# Nanobody designs against dCTP deaminase

Target, dCTP deaminase: MVASTDVLDGIVHEPTQTEGRGVDLTVSEVYEITGPGRVDFGGGELEAAELSPHESGKRNADDDYEWWTLDAGQYLLEYNESIAAEAATVTLQTRDELLARGAFHPTLRLTTLDRVPLSVGGAGLTLKENARVSTVVDIER

Starting nanobody, numbered sequentially like the target: QVQLQESGGGLVQPGGSLRLSCAASGTIRRNSLMGWYRQAPGKERELVASIAGGEYTRYAESVEGRFTISRDNVKNTLYLQMNSLKPEDTAMYYCRDYKTNSWGQGTQVTVSS

Predicted structure:
Amino acid sequence: MVASTDVLDGIVHEPTQTEGRGVDLTVSEVYEITGPGRVDFGGGELEAAELSPHESGKRNADDDYEWWTLDAGQYLLEYNESIAAEAATVTLQTRDELLARGAFHPTLRLTTLDRVPLSVGGAGLTLKENARVSTVVDIER
Amino acid sequence: QVQLQESGGGLVQPGGSLRLSCAASGTIRRNSLMGWYRQAPGKERELVASIAGGEYTRYAESVEGRFTISRDNVKNTLYLQMNSLKPEDTAMYYCRDYKTNSWGQGTQVTVSS
């Protein structure tokens, strides 16, 4: 893995995010898809899906952090991080700990860290604010 | 959709202290990533410190140990406590909300004898 966090803007805590086999990315928002979009051939009839932020809440009354409690379904992740380096392409995978808990997104090759889909399995998933959810496993410049 | 306003800058002698504040209007998620940047004349804007939640902070090497970032989620305010100030800390200081990529107008810090 490239140990270069200089490709990324918005790193939350570098030692934690680089302790594994890549640079882990952190979730800043989870969106529900509340209405359908439209996709076409030519691009002139594209229509964005309707999105709504999923509400978070405390698990215990005295916690400082909130959690998203996600039922099975499809969501969009928004990250704290963005790609800062000109012409950089990152390969992004679901973090192993998320996979082990029944959620995933595709492996993606991205030049921008736009919202990324997340599929949550039938048991649901609880995500903490700023949880590490994806891993950058390769960077091409 | 987030408005940020910095305050607390001023003229201070080397070794002195200042506390910068960044008041936010609009909705800011209580543990979202926010940061302080600075820009000296003729230089690029650089990260000074950032905070996500109460325990995850990041500091530029040049300020680590001297500056402390914190936030008050009740007042919707971000702070930068600046101690042991040096002439090299002279700059316009800006507050940033990463989610909206919103910036304040800046507050001037000048460290001079």
């Amino acid at each position: 893995m490239v140990a270069s966090t200089d490709v990324l803007d918005g790193i939350v805590h570098e030692p934690t995010q680089t302790e594994g086999r890549g640079v882990d990315l952190t979730v800043s928002e989870v969106y529900e898809i509340t209405g359908p979009g439209r996709v076409d051939f030519g691009g002139g009839e594209l229509e964005a899906a309707e999105l709504s932020p999923h509400e978070s809440g405390k698990r215990n009354a005295d916690d400082d952090y909130e959690w998203w409690t996600l039922d099975a379904g499809q969501y969009l992740l928004e990250y704290n991080e963005s790609i800062a380096a000109e012409a950089a392409t990152v390969t992004l995978q679901t973090r192993d700990e998320l996979l082990a808990r029944g959620a995933f997104h595709p492996t993606l090759r991205l030049t921008t860290l736009d919202r990324v889909p997340l599929s949550v399995g039938g048991a649901g998933l609880t995500l903490k604010e700023n949880a590490r959810v994806s891993t950058v496993v390769d960077i091409e410049r | 959709q987030v408005q940020l306003q910095e305050s607390g800058g001023g003229l201070v002698q080397p070794g002195g202290s200042l506390r910068l504040s960044c008041a936010a209007s609009g909705t800011i998620r209580r543990n979202s990533l926010m940061g302080w940047y600075r820009q000296a004349p003729g230089k690029e804007r650089e990260l000074v410190a950032s905070i996500a939640g109460g325990e995850y902070t990041r500091y530029a090497e040049s300020v680590e140990g001297r500056f402390t970032i914190s936030r008050d989620n009740v007042k919707n305010t971000l702070y930068l406590q600046m101690n042991s100030l040096k002439p090299e800390d002279t700059a316009m200081y800006y507050c940033r909300d990463y989610k909206t990529n919103s910036w304040g107008q800046g507050t001037q810090v000048t460290v001079s004898s």

Every structure and binding outcome described here was computed rather than measured.

## 1. N31Q/M34L

In the binder's CDR1, N31 hydrogen-bonded to target E129 and the D64 backbone, lay against target Y65, and bonded through its own backbone to target N130. M34 had no lasting contact.

Predicted binding under N31Q/M34L was impaired, so the starting design remained the current lead. Q31 kept similar partners and L34 stayed off the interface, but binder L33, A52 and K99 lost contact with target N80, V12 and E78, respectively. Those losses may explain the result, though neither substitution could be singled out.

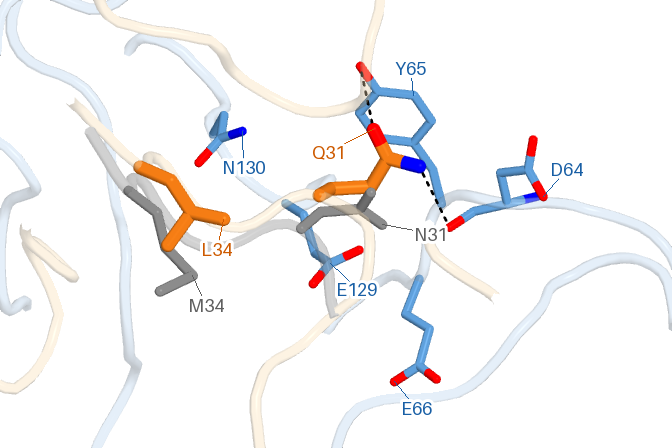
N31Q/M34L near target D64, Y65 and E129, with old side chains gray, new ones orange and target residues blue. Dashes in these pictures mark polar contacts in a single prediction; a bond that most other predictions lack is treated as absent in the text.

## 2. G54K/E55I

In CDR2, G54 only grazed target Y65, and E55 had no steady partner.

Versus the current lead, G54K/E55I was predicted to bind better, and it was carried forward. K54 formed a salt bridge with target D64, I55 rested against target Y65, and binder N31 moved its hydrogen bond from the backbone of target D64 to that of S28. Adding a positive charge and removing a negative one probably suited this acidic loop, although the substitutions were not tested separately.

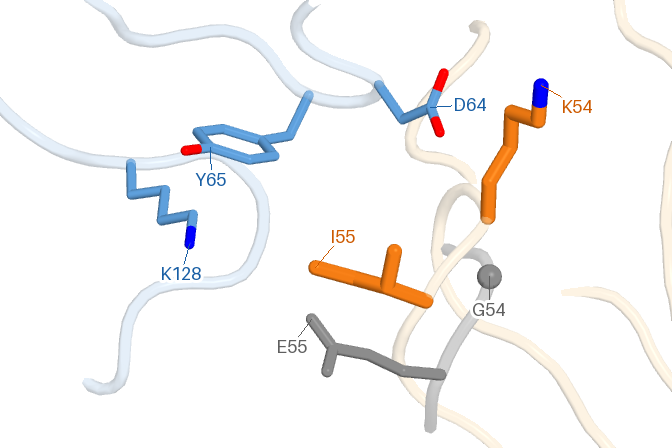
G54K/E55I beside target D64, Y65 and K128.

## 3. R30H

R30 in CDR1 formed salt bridges with target E66 and E129, lay against target Y65 and E66, and hydrogen-bonded to the target's D64 backbone.

Set against the current lead, the R30H variant showed superior predicted binding and replaced it. H30 hydrogen-bonded to the same glutamates and stayed against target E66. A compact ring may have held these partners with less loss of flexibility than arginine, but the contacts alone did not explain the gain.

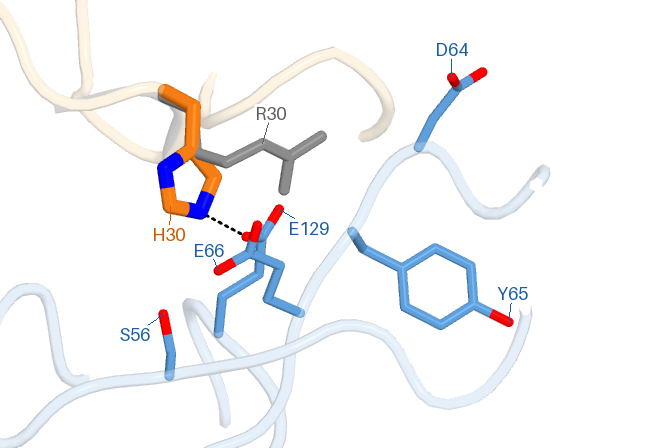
R30H among target D64, Y65, E66 and E129.

## 4. K99G

K99 in CDR3 made salt bridges with target E29 and E78.

In this model, K99G appeared to leave the binder far worse at binding, and it was dropped. G99 made no lasting contact, and binder R29 lost its packing against target E29. The likely cause was removal of the positive charge serving these glutamates.

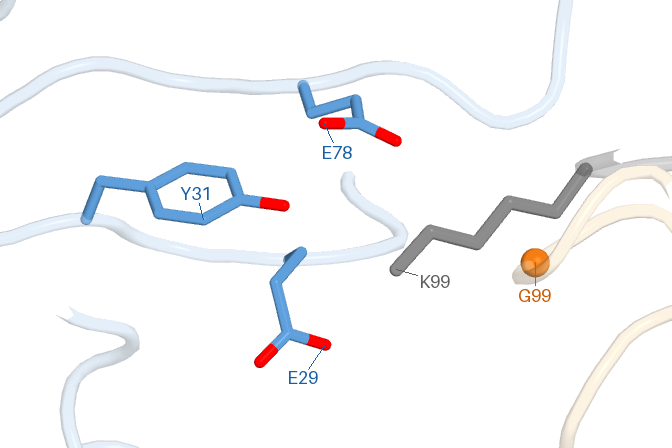
K99G with target E29, Y31 and E78.

## 5. N31Q

N31 in CDR1 now lay against target E129, hydrogen-bonded to the target's S28 backbone, and kept its backbone bond to target N130.

N31Q yielded a binder predicted to grip more firmly, and it became the current lead. Q31 retained those contacts, added a hydrogen bond to target E29 and settled against target W68, probably because an extra methylene extended the amide's reach. The same substitution had fared worse in design 1, where M34L accompanied it and binder positions 30, 54 and 55 were still unchanged; either difference could have mattered.

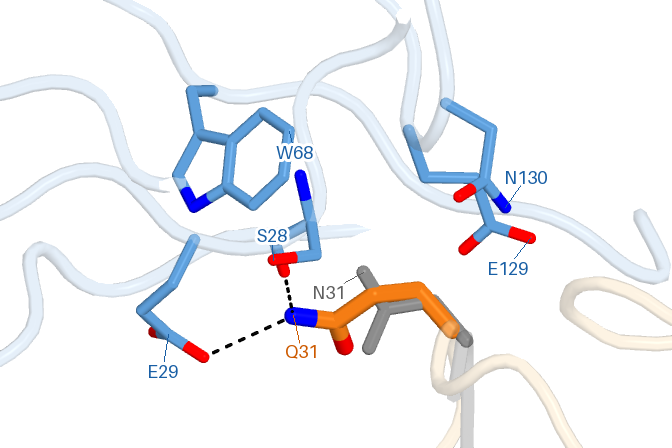
N31Q with target S28, E29, W68, E129 and N130.

## 6. R29H

R29 in CDR1 formed a salt bridge with target E29.

The predicted affinity conferred by R29H trailed far behind that of the current lead, which was retained. H29 touched and hydrogen-bonded to target E29, but binder Q31 lost its bonds to target S28 and E29, and binder H30 its bond to target E129. A shorter, mostly neutral side chain apparently could not replace the ion pair.

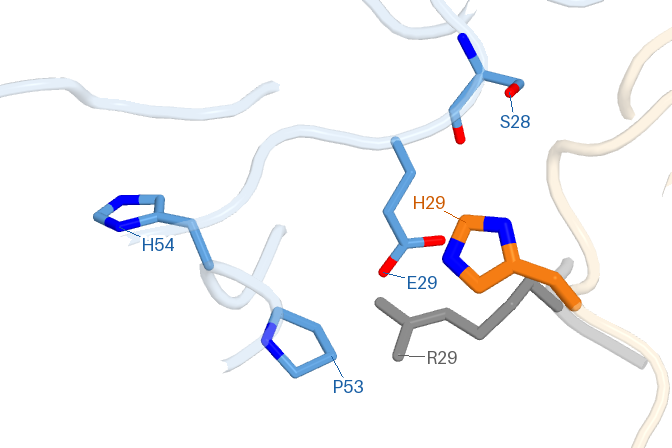
R29H near target S28, E29, P53 and H54.

## 7. R29Y

Tyrosine was next tried in place of R29, the CDR1 charge partner of target E29.

Modelled binding under R29Y was severely impaired, and the substitution was discarded. Y29 merely brushed target E29 and Y31, while binder H30 let go of target E66 and E129. With both ring substitutions removing the salt bridge and disturbing neighbouring bonds, this position seemed to need a long, positive side chain.

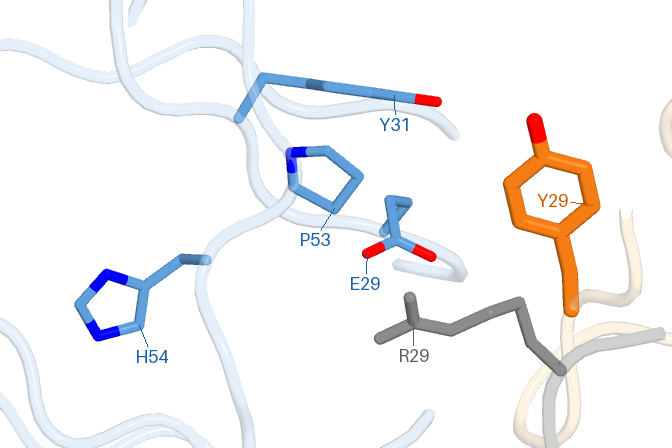
R29Y near target E29, Y31, P53 and H54.

## 8. L33Y

L33 in CDR1 rested against target G10 and N80.

Versus the current lead, L33Y was predicted to bind far worse and was not kept. The complex could not be placed reliably, so no new contacts could be read. Leucine lay close to the target's backbone at G10, where a larger, rigid ring may not have fitted.

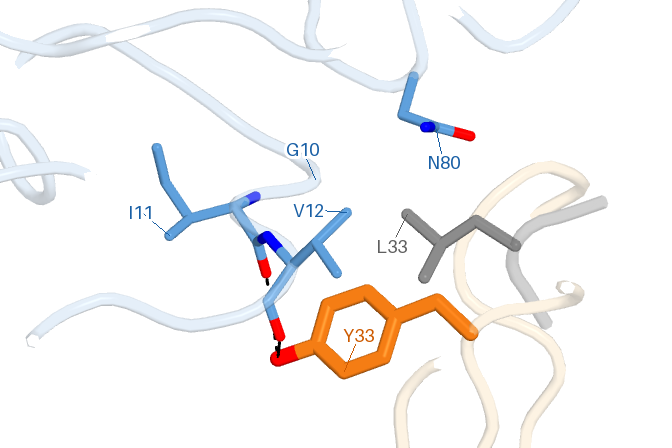
L33Y with target G10, I11, V12 and N80.

## 9. A52V

The methyl group of A52 in CDR2 touched target V12.

Compared with the current lead, the A52V variant showed greatly inferior predicted binding and was set aside. No dependable binding arrangement emerged. Valine is hydrophobic like its target neighbour, but its added bulk probably exceeded the available space.

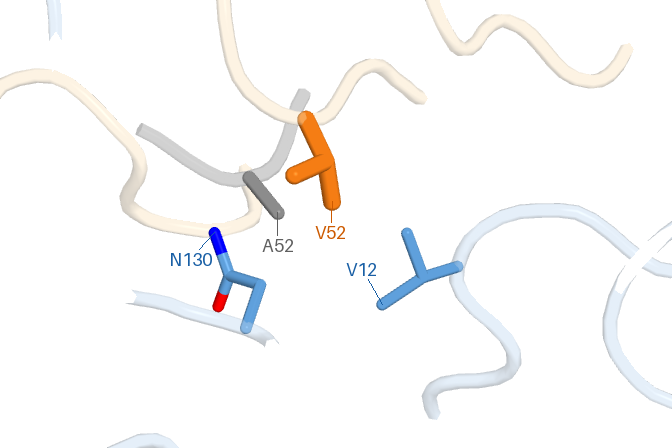
A52V beside target V12 and N130.

## 10. Y56W

Y56 in CDR2 lay against target V12 and N130 and hydrogen-bonded to target K128.

In the model, Y56W left the binder much worse at binding, so tyrosine stayed. W56 contacted target V12 and H13 but not K128 or N130, and binder H30 and Q31 also lost hydrogen bonds. Tyrosine's hydroxyl can accept a bond from lysine, which the bulkier indole was unlikely to reproduce.

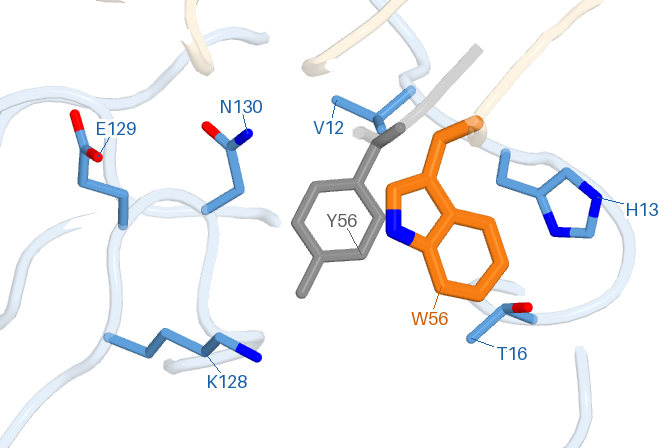
Y56W with target V12, H13, K128 and N130.

## 11. G53W

G53 in CDR2 made only glancing contact with target E129 and N130.

G53W yielded a binder expected to grip far less firmly than the current lead, and it was dropped. Its position on the target was too uncertain to interpret. Glycine may have allowed a close approach, or a loop shape, that tryptophan could not.

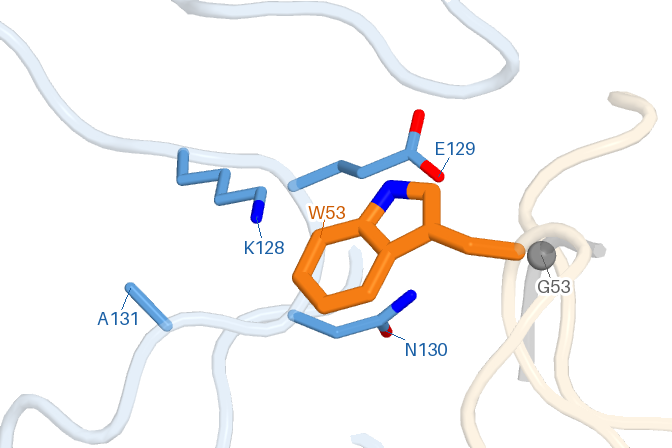
G53W laid onto the earlier design's pose, near target K128, E129, N130 and A131.

## 12. Q31T

Q31 in CDR1 hydrogen-bonded to target E29 and the S28 backbone, lay against target W68 and E129, and bonded through its backbone to target N130.

Predicted affinity with Q31T fell far below that of the current lead, so glutamine stayed. T31 kept only the contacts with target E129 and N130, and binder H30 lost its bond to target E129. Threonine was probably too short to reach target S28, E29 and W68.

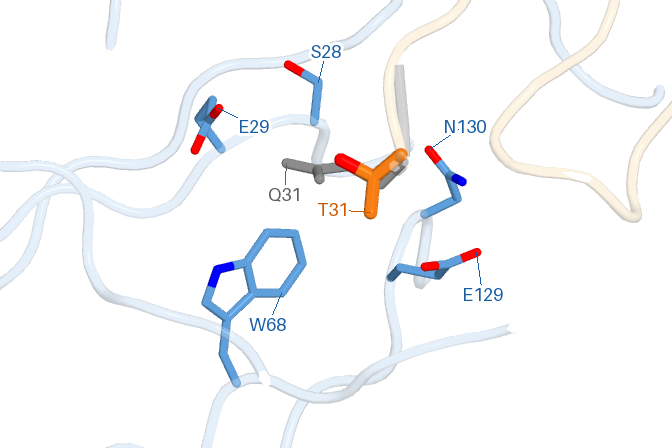
Q31T with target S28, E29, W68, E129 and N130.

## 13. R96F

R96 in CDR3 formed a salt bridge with target D9.

Computed binding under R96F was greatly impaired, and the current lead stood. The prediction did not settle on a trustworthy complex. Phenylalanine offers an aspartate neither charge nor a hydrogen bond, suggesting that the ion pair had helped anchor the binder.

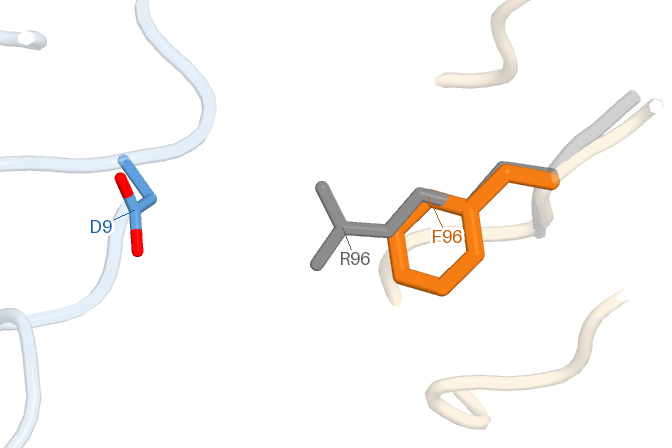
R96F beside target D9.

## 14. K99W

In the current lead, K99 in CDR3 paired with target E29 and E78 and also hydrogen-bonded to target Y31.

Versus that design, K99W was predicted to bind far worse and was discarded. W99 managed only a hydrogen bond to target E78, and binder H30 lost hold of target E66 and E129. With glycine and tryptophan both faring poorly, the missing charge seemed more important than size.

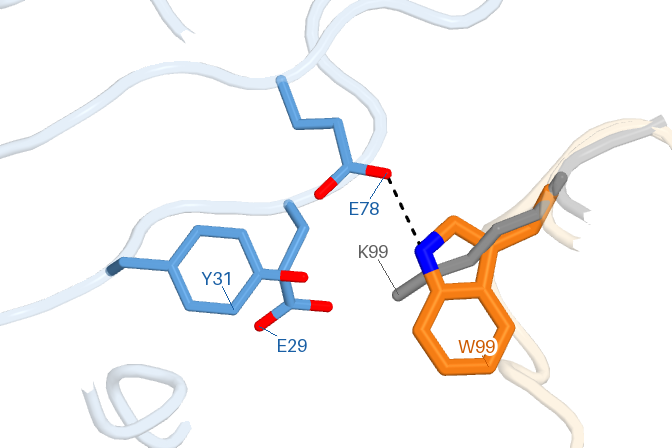
K99W with target E29, Y31 and E78.

## 15. A52M

Methionine was tried in place of A52, which touched target V12 from CDR2.

Set against the current lead, the A52M variant showed far inferior predicted binding and was not kept. M52 reached target V12 and N130, but the binder shifted: its Q31 met target D64, and its H30 left target E66 and E129. As with valine, extra volume was probably the problem, even in a flexible side chain.

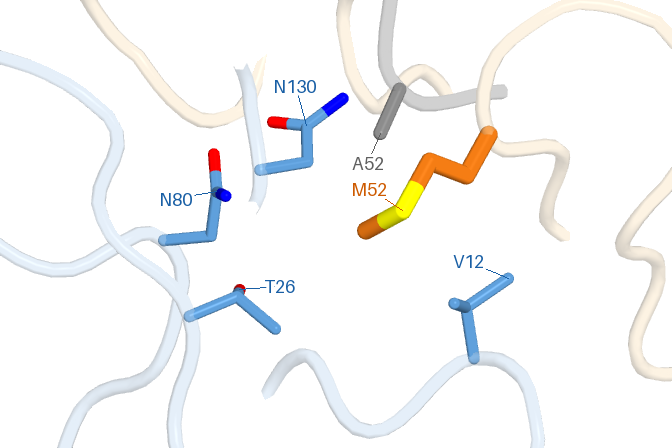
A52M with target V12, T26, N80 and N130.

## 16. K54R/R58K

In CDR2, K54 lay against target D64 and paired with its charge. R58 formed a salt bridge with target E14, rested on target I11 and hydrogen-bonded to its backbone.

In this model, K54R/R58K appeared to weaken binding, and the pair was dropped. R54 kept the salt bridge but not the packing, while K58 kept only the backbone bond. Arginine's reach and broad head may have mattered at position 58, though either substitution could have contributed.

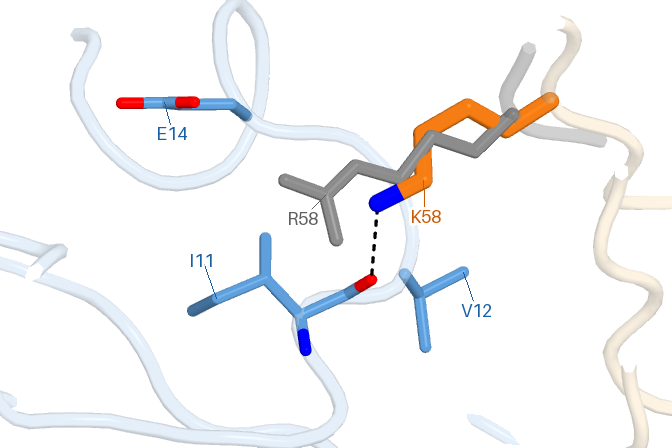
R58K with target I11, V12 and E14.

## 17. Q31N/K99N

Q31 in CDR1 contacted target S28, E29, W68, E129 and N130, while K99 in CDR3 engaged target E29, Y31 and E78.

Q31N/K99N yielded a binder predicted to grip much less firmly, leaving the current lead in place. The binder shifted, with N31 returning to target D64 and Y65, N99 holding only a hydrogen bond to target E29, and H30 losing its partners. Shorter reach and lost charge were both plausible causes and could not be separated.

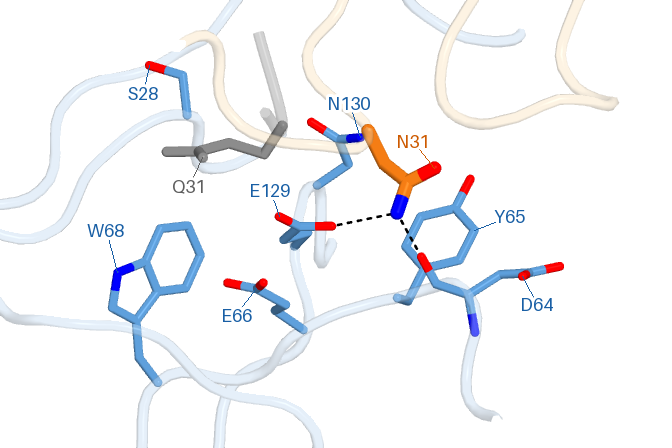
Q31N near target S28, D64, Y65, W68, E129 and N130.

## 18. Q31R/R58Y

Q31 in CDR1 spanned target S28, E29, W68, E129 and N130, and R58 in CDR2 held target I11 and E14.

The predicted affinity of Q31R/R58Y trailed the current lead's by a wide margin, and the pair was discarded. R31 gained salt bridges with target E29 and E66, but binder K99 lost its own with target E29, and Y58 only skimmed target V12. Competition for the glutamate, loss of the R58 contacts, or both may have outweighed the gains.

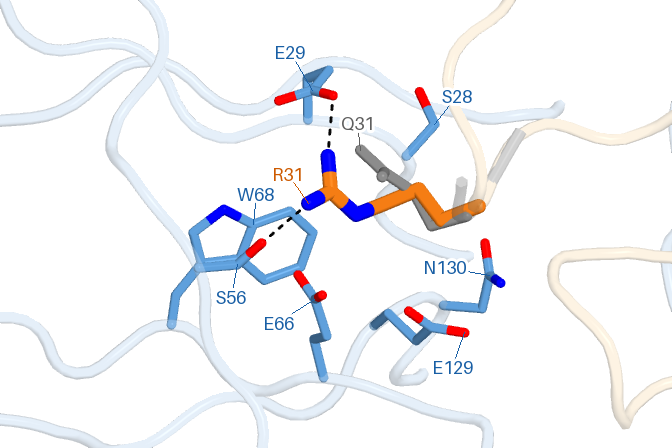
Q31R with target S28, E29, S56, E66, W68 and E129.

## The best design and what the target favored

Design 5 was the best overall, carrying R30H/N31Q/G54K/E55I. It was predicted to bind far better than the starting nanobody, with a confidently modelled interface.

Final sequence: QVQLQESGGGLVQPGGSLRLSCAASGTIRHQSLMGWYRQAPGKERELVASIAGKIYTRYAESVEGRFTISRDNVKNTLYLQMNSLKPEDTAMYYCRDYKTNSWGQGTQVTVSS

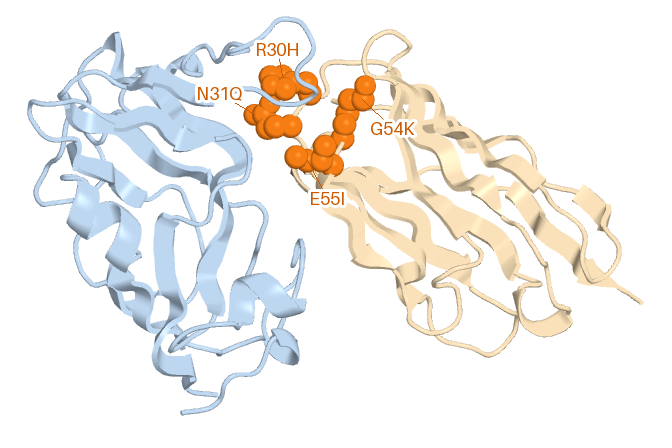
The final complex, with the target pale blue, the binder pale orange and side chains that differ from the start as orange spheres.

The predictions favored positive side chains facing the target's acidic residues: binder R29 at target E29, R96 at D9, and K99 at E29 and E78. Every neutral replacement tried alone at these positions caused a large predicted loss. Binder K54 at target D64 and R58 at target E14 fitted the same pattern, although they were only changed alongside other residues.

Charge was not favored everywhere. The models preferred histidine to arginine at binder position 30, bonding to target E66 and E129, and glutamine at position 31, long enough to reach target E29 and W68. Among the remaining binder contacts, they supported L33 against target G10 and N80, and Y56 against target V12 with a bond to K128. Binder I55 covered target Y65, and Y98, never varied, lay on target G10.

The predictions argued against enlarging binder L33, A52, G53 or Y56, shortening Q31, or neutralizing R29, R96 or K99. They favored a binder that stayed small at positions 52 and 53 and reached the surrounding carboxylates with well-placed charges and hydrogen bonds.